# Side-chain swaps in a minibinder against MnmH

The target was tRNA 2-selenouridine(34) synthase MnmH from Bacillales.

Target sequence: MKEIDIRQAFTIEDHVFIDVRSPGEFDESHIPGAINVPIFNDEERAKVGTTYKIKGQDPAKWLGMELVSPKIPHLMQCIREVSESGKKPIIYCWRGGMRSKSVATFSEMAGLQVQRLTGGFKQYRQWIVDNLNETILPNRFIVLHGMTGVGKTMILDRLKGKGFPILDLEACAGHRGSVFGGIGAPVYNQKTFESNLYHQLEKIKGLPLVFMEAESRRIGKAVQPEFLLEAKAKGIHVVLETSVEIRAKRIYEEYVIPYKSEAQFQERVKEAVTPILKRFIPAIKDELIQHIDKEDYKNLIVLLLEQYYDPRYQHKLEEYDGPFYHVRVDDIEDTVKHLTKIILQHQRDSTLVQG

Starting binder: MELREERRRFFEEILSYDPDSPRLPSASERDGEYVIEPAEDPVEYFAALSYLVLMAETPEERERALRAAREFFRRYLRR

Backbone model:
Amino acid sequence: MKEIDIRQAFTIEDHVFIDVRSPGEFDESHIPGAINVPIFNDEERAKVGTTYKIKGQDPAKWLGMELVSPKIPHLMQCIREVSESGKKPIIYCWRGGMRSKSVATFSEMAGLQVQRLTGGFKQYRQWIVDNLNETILPNRFIVLHGMTGVGKTMILDRLKGKGFPILDLEACAGHRGSVFGGIGAPVYNQKTFESNLYHQLEKIKGLPLVFMEAESRRIGKAVQPEFLLEAKAKGIHVVLETSVEIRAKRIYEEYVIPYKSEAQFQERVKEAVTPILKRFIPAIKDELIQHIDKEDYKNLIVLLLEQYYDPRYQHKLEEYDGPFYHVRVDDIEDTVKHLTKIILQHQRDSTLVQG
Amino acid sequence: MELREERRRFFEEILSYDPDSPRLPSASERDGEYVIEPAEDPVEYFAALSYLVLMAETPEERERALRAAREFFRRYLRR
């Protein structure tokens, strides 16, 4: 039986993890990038677990064999497809017990080369817990600040397209699609966030500079670790600025234009705005409702930016001590060029202080 | 297969440039293709070297790319 620990597993070129736990276990948390090939569905797992508790190990093993036997061809097909794609399958379950051992054994009998992760997901999770705080960080983060609609995401995407390394905290937290009228609930829990964060930090460790968005301590359902907040505080802070008109236009182009022709769009906008209406005085509330009714989404966005989003932003900026570089974001490409000049200027200032 | 060989050629080409060259490259990935273009300034070559660190598939590749990125940053972007 070829077994490996988690550190060895990540050194294997073209590896892929195969999680043979139940769908519910997988959905709760799993090794990032793993493929779920469950030996038991959720109901079957519960039955085997109950049989183990009530009747003991041997009856549970027999029930497991009865449940698994008709699935073996499908399980082997899934693993064979991974192997034939050139990937090296690493099979795991919760603790490296019978589920992963069974699938690995069947795979070997089918002539497939597989490896089994010692200690399963439990050991992986412990490894994240033990190592996240000890990650070697980049020498410096460049932290992008800016009000809603200023184009932070557009700038980060453009930087990434030019090859610049970024730390994407929103991706780590699964917090995307929360947009004008804010509907995106965070997808990932704390465990998944920490796993995603660890692996991103490992990719960027030791680099001289890495870009990131400024985010609150909490991102959706997840809380950033203190070491990262401290590193962010020591970063190069860039405040992106533009007019409310440009911000509103960007929001309109991103979130209204693509969906305006959908039959339910007006209703979705009303649903998105309704929860915050109580925060406004009657005159503003009536104006918001009127813009929605008239489908005047540009003026709706401007009003939301001025009366709801911009006041909330000023408190976020107070969390950082400065200094801040201020950059106009009227054109995304010019802004990216300006950011490169800020890197050069900051590097020179740091060198002069080194005496 | 072909993508792995193309990736490795891209990696080695970017690393092969003389950092003192007046014609340094920038690098990106566009629609699954690796693209090498003239850099507009030295920071774009630094970005290209940093990208090699991110795409490295072995510890040896990562160390080579990281060393190049750190040395270029220290020597050329400091001024």

All structures and binding effects here were computed and would need experimental confirmation.

## Design 1: L66I and F73D

Predicted binding after L66I and F73D improved over the starting binder. Both swaps lay in helix 3. I66 kept leucine's contact with target L207 and added G206. F73 had rested against target P208, L209 and Q347. D73 left L209 but formed a salt bridge with R140 and a hydrogen bond to Q347. These polar partners may have compensated for the lost ring, though neither swap was isolated. This design became the current lead.

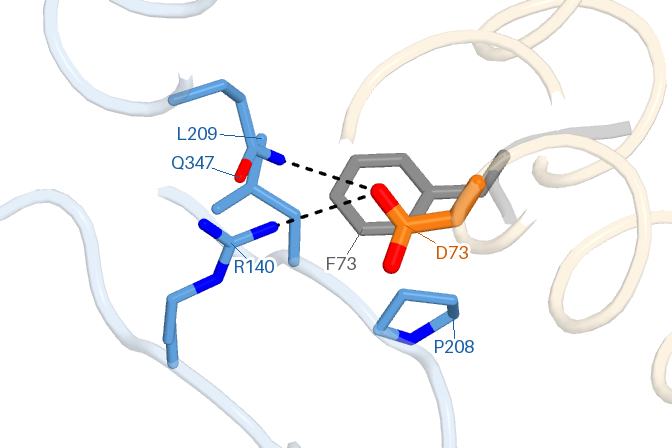
F73D near target R140, P208, L209 and Q347, with the old side chain gray, the new one orange and target residues blue. These views use one predicted model apiece and draw its polar contacts as dashes; the discussion ignores those that don't recur across predictions.

## Design 2: A47F and R70M

With A47F and R70M in place, the binder was predicted to fall far short of the current lead. No reliable pose emerged. A47, in helix 2, had sat against target F164, where a large ring may not fit. In helix 3, R70 had hydrogen-bonded to the backbone of target G206, which methionine's side chain cannot do. Both swaps were dropped.

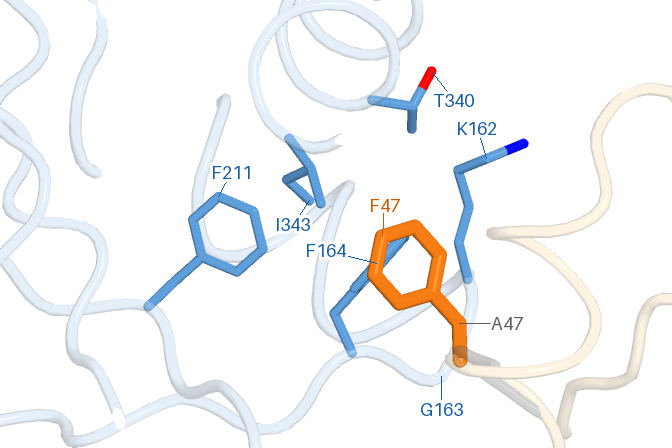
A47F laid onto the earlier pose, near target K162, G163 and F164.

## Design 3: E44L and F46H

Calculations indicated that E44L and F46H strongly disfavored complex formation relative to the current lead. The binder could not be placed with confidence. In helix 2, E44 had formed a salt bridge with target K162, and F46 had covered target P208 and L209. Leucine removed the charge and histidine made the ring more polar, so either could have been responsible. Neither was kept.

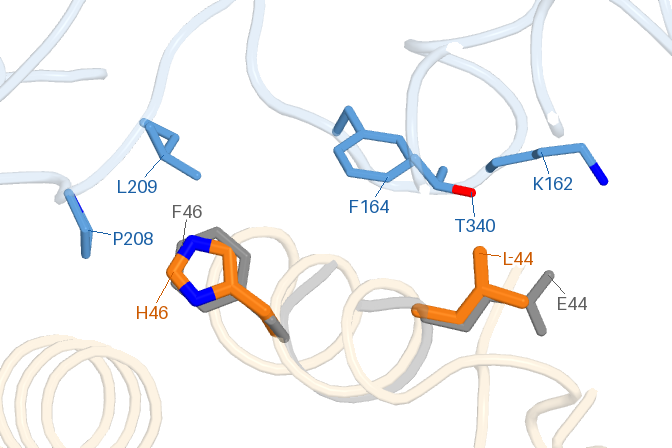
F46H and E44L near target K162, F164, P208 and L209.

## Design 4: Y51F and D73R

Carrying Y51F and D73R, the binder was severely impaired in predicted binding compared with the current lead. Its position on the target was unresolved. Y51, in helix 2, had touched target G163, and the swap removed only its hydroxyl. D73R put a positive charge where aspartate had paired with target R140. Repulsion was plausible but unproven, and the pair was discarded.

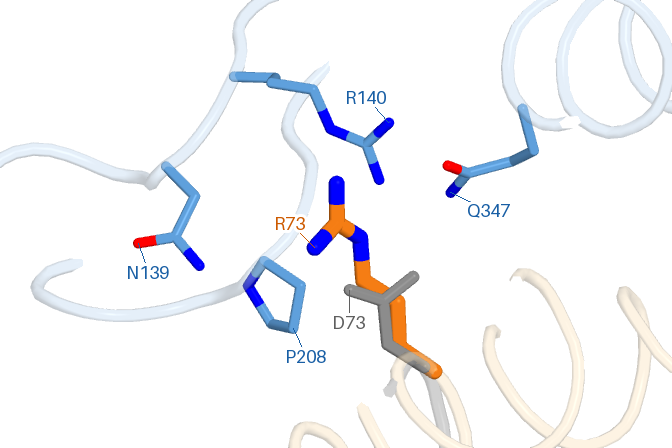
D73R laid onto the earlier pose, near target N139, R140, P208 and Q347.

## Design 5: R4Q and L77V

The R4Q and L77V variant showed a loss in predicted affinity against the current lead. R4, in helix 1, had formed salt bridges with target E13 and D14, whereas neutral Q4 found no lasting partner. In helix 3, L77 had only grazed target L344 and Q347, and V77 settled against Q347 and T351. Binder D41 also lost its hydrogen bond to target T340. The broken charge pairing seemed the likeliest cost, and the lead stayed unchanged.

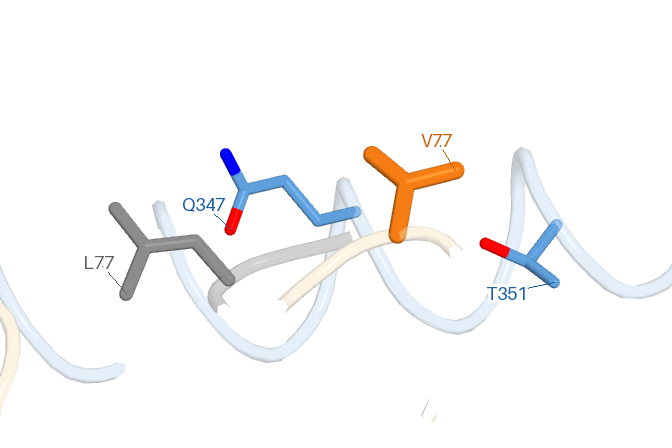
L77V near target Q347 and T351, with the old binder laid onto the new pose.

## Design 6: V43I and I66L

Here V43I and I66L raised predicted binding above the current lead. In helix 2, the larger I43 retained valine's contacts with target F164, T340 and I343 but lost L344. The restored L66 touched target L207 without G206, and binder D41 lost its hydrogen bond to target T340. Isoleucine may have filled the largely nonpolar site better, but the contacts did not explain the gain. Both swaps were carried forward.

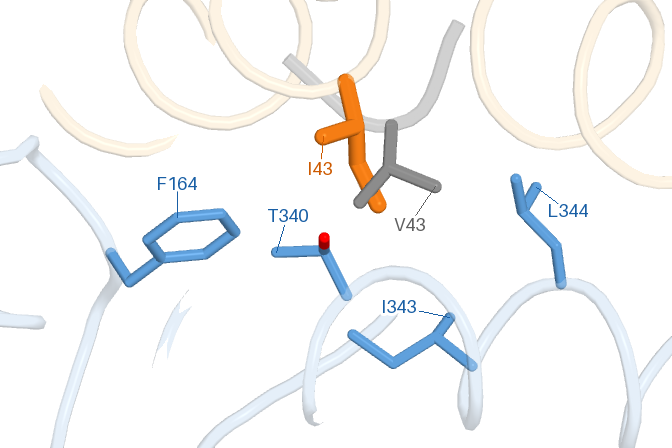
V43I among target F164, T340, I343 and L344.

## Design 7: A47Y and L66T

Predicted binding after A47Y and L66T dropped far below the current lead. No dependable complex was modelled. A47 had lain against target G163 and F164, and tyrosine may have crowded them. T66 offered a shorter, more polar side chain where leucine had met target L207. The effects could not be separated, and both swaps were set aside.

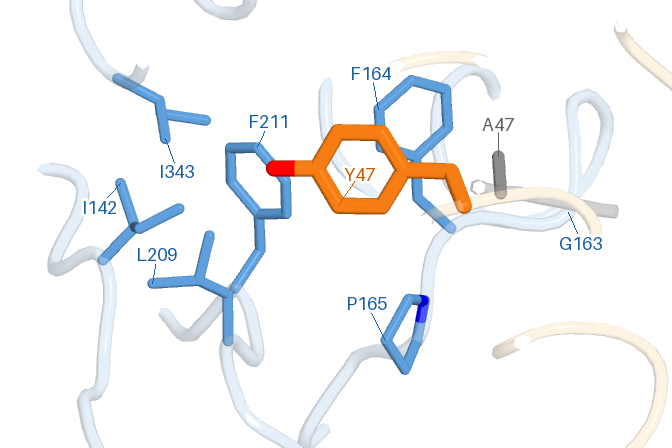
A47Y near target G163, F164, P165 and L209.

## Design 8: A69V and R70Y

With A69V and R70Y in place, the binder was predicted to roughly match the current lead. In helix 3, V69 pressed against target P208, which alanine had only brushed. Y70 preserved arginine's hydrogen bond to the target G206 backbone and its P208 contact, and added a hydrogen bond to N139. Meanwhile binder D73 bonded to target Q347 but lost R140 and P208. Gains and losses may have cancelled, and the swaps were not adopted.

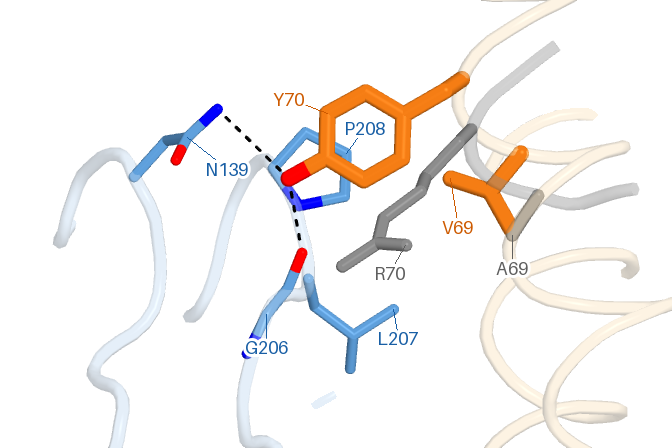
R70Y and A69V near target N139, G206, L207 and P208.

## Design 9: A27V and D73L

Calculations indicated that A27V and D73L favored complex formation relative to the current lead. L73 gave up the salt bridge with target R140 but kept contact with P208, a suitably nonpolar partner. Position 27, in strand 1, touched the target only lightly before and after. Nearby, however, binder E29 gained a backbone-to-backbone hydrogen bond with target G161, and binder Y34 bonded to the backbone of target K160.

Valine favors strand conformations and may have helped align this edge, although the credit could not be divided between the swaps. This design became the current lead.

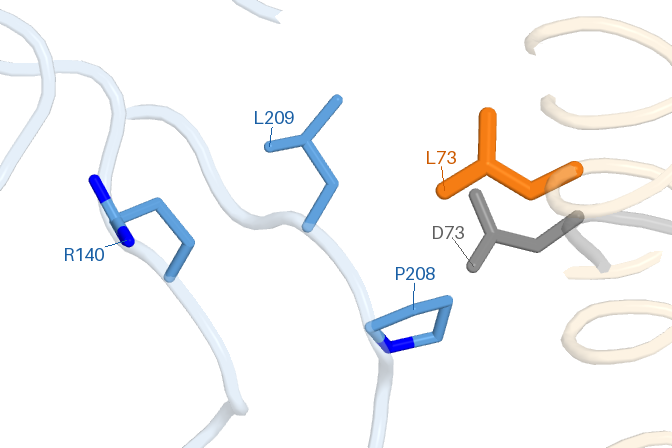
D73L near target R140, P208 and L209.

## Design 10: S28A and L73F

Carrying S28A and L73F, the binder was essentially unchanged from the current lead in predicted binding. In strand 1, serine and alanine alike only skimmed target G161. F73 extended beyond target P208 to L209 and I343, but binder L77 lost target I343 and L344, and binder E40 lost its salt bridge with target K337. The ring seemed to redistribute contacts without a net benefit, and the lead was retained.

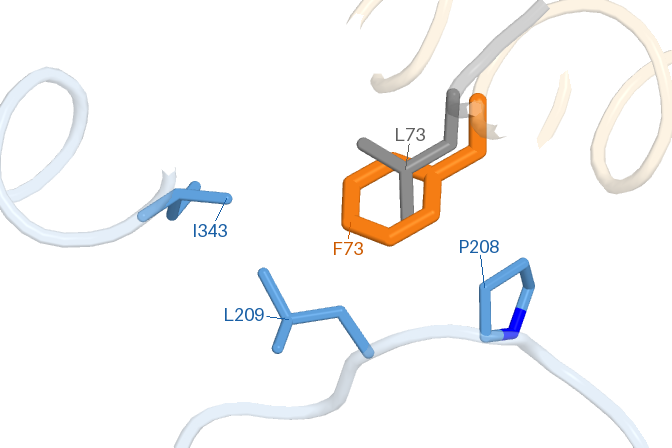
L73F near target P208, L209 and I343.

## Design 11: S26G and V53A

The S26G and V53A variant showed a large loss in predicted affinity against the current lead. Position 26, in strand 1, had no persistent target contact with either residue. V53, in helix 2, had rested on target L207, which alanine scarcely reached. The pose shifted, and the salt bridge from binder E40 to target K337 disappeared. A gap at L207 or a strand loosened by glycine could have been the cause. Neither swap was kept.

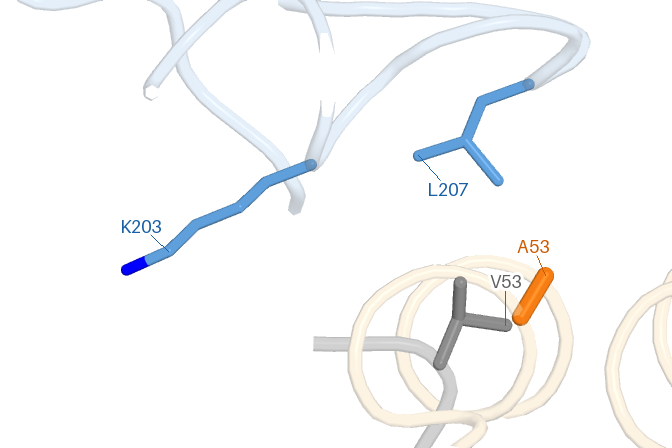
V53A near target K203 and L207.

## Design 12: R4V and F46E

Here R4V and F46E lowered predicted binding far below the current lead. No convincing pose was found. Valine could not replace the salt bridges from R4 to target E13 and D14. Glutamate introduced a charge where F46 had covered the nonpolar target residues P208 and L209. Both changes may have hurt, and both were dropped.

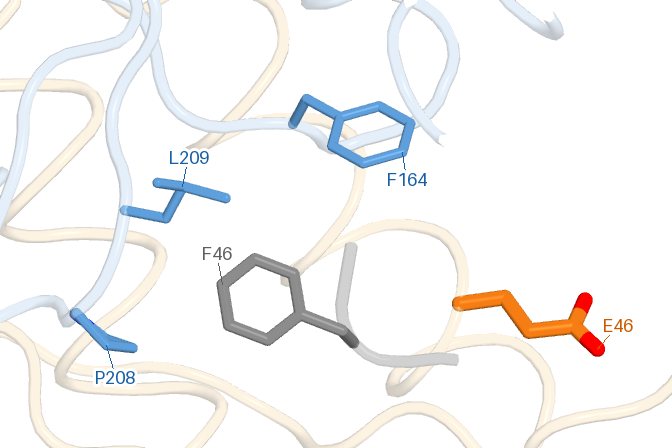
F46E laid onto the earlier pose, near target F164, P208 and L209.

## Design 13: A47I and Y76F

Predicted binding after A47I and Y76F was sharply reduced from the current lead. The binding mode was uncertain. Y76, in helix 3, had contacted target L344, and phenylalanine preserved its ring. Isoleucine added branched bulk where A47 had fitted against target G163 and F164. As with the aromatic swaps at 47, crowding was the likelier explanation. The pair was discarded.

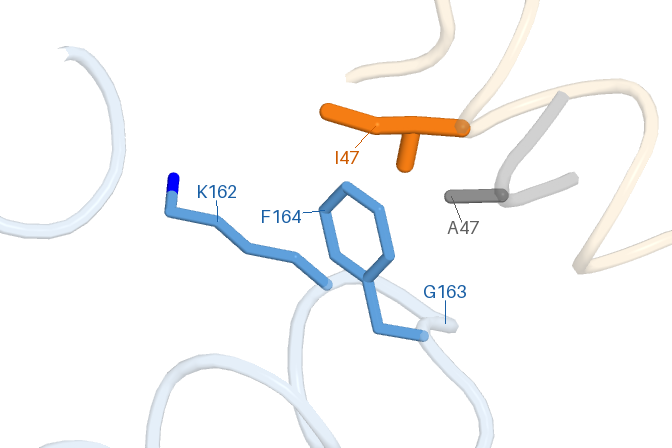
A47I near target K162, G163 and F164.

## Design 14: F46S and R62M

With F46S and R62M in place, the binder was predicted to trail the current lead by a wide margin. It had no well-defined pose. Serine removed the ring that had covered target P208 and L209. In helix 3, methionine could not reproduce the hydrogen bonds from R62 to the backbone of target K203 and K205. Either loss might have sufficed, and neither swap was kept.

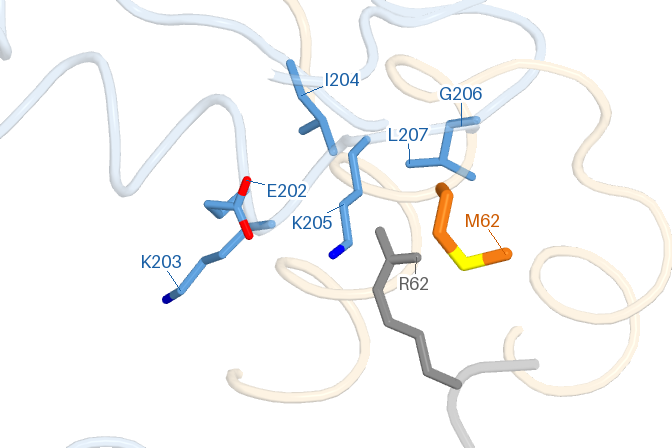
R62M laid onto the earlier pose, near target K203, I204, K205 and G206.

## The overall best design

Design 9 was best, with far better predicted binding than the start and a confidently modelled interface. Its net changes were A27V, V43I and F73L.

Final binder: MELREERRRFFEEILSYDPDSPRLPSVSERDGEYVIEPAEDPIEYFAALSYLVLMAETPEERERALRAAREFLRRYLRR

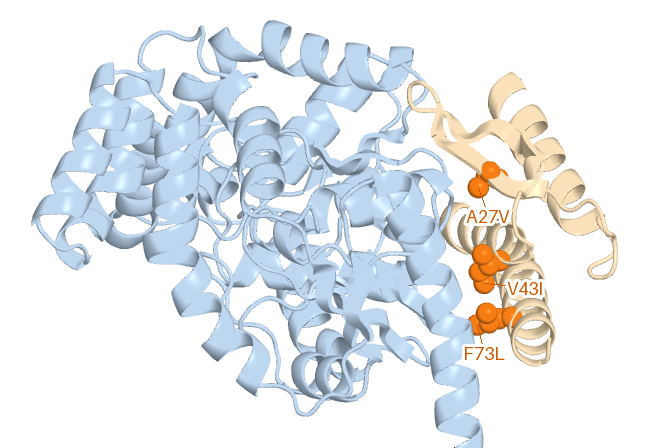
The final complex, with the target pale blue, the binder pale orange and side chains that differ from the start as orange spheres.

## What the predictions favored against MnmH

Because the swaps came in pairs, these preferences remained inferences. The predictions favored nonpolar coverage of two target loops, G163 to P165 and L207 to L209, chiefly by binder helix 2. That meant isoleucine at 43, phenylalanine at 46, a small alanine at 47 and valine at 53. In helix 3, leucine or isoleucine served at 66, and leucine or phenylalanine at 73, where aspartate was also tolerated.

Polar contacts surrounded this core. The favored binder paired R4 with target E13 and D14, and E40 with target K337. It offered hydrogen-bond donors to the target backbone, arginine at 62 and arginine or tyrosine at 70, and held E29 and Y34 against target G161 and K160.

The predictions argued against bulk at binder position 47, polar residues at 46 and loss of the positive charge at 4. With less certainty, they also disfavored shrinking 53, arginine at 73 and methionine at 62 or 70.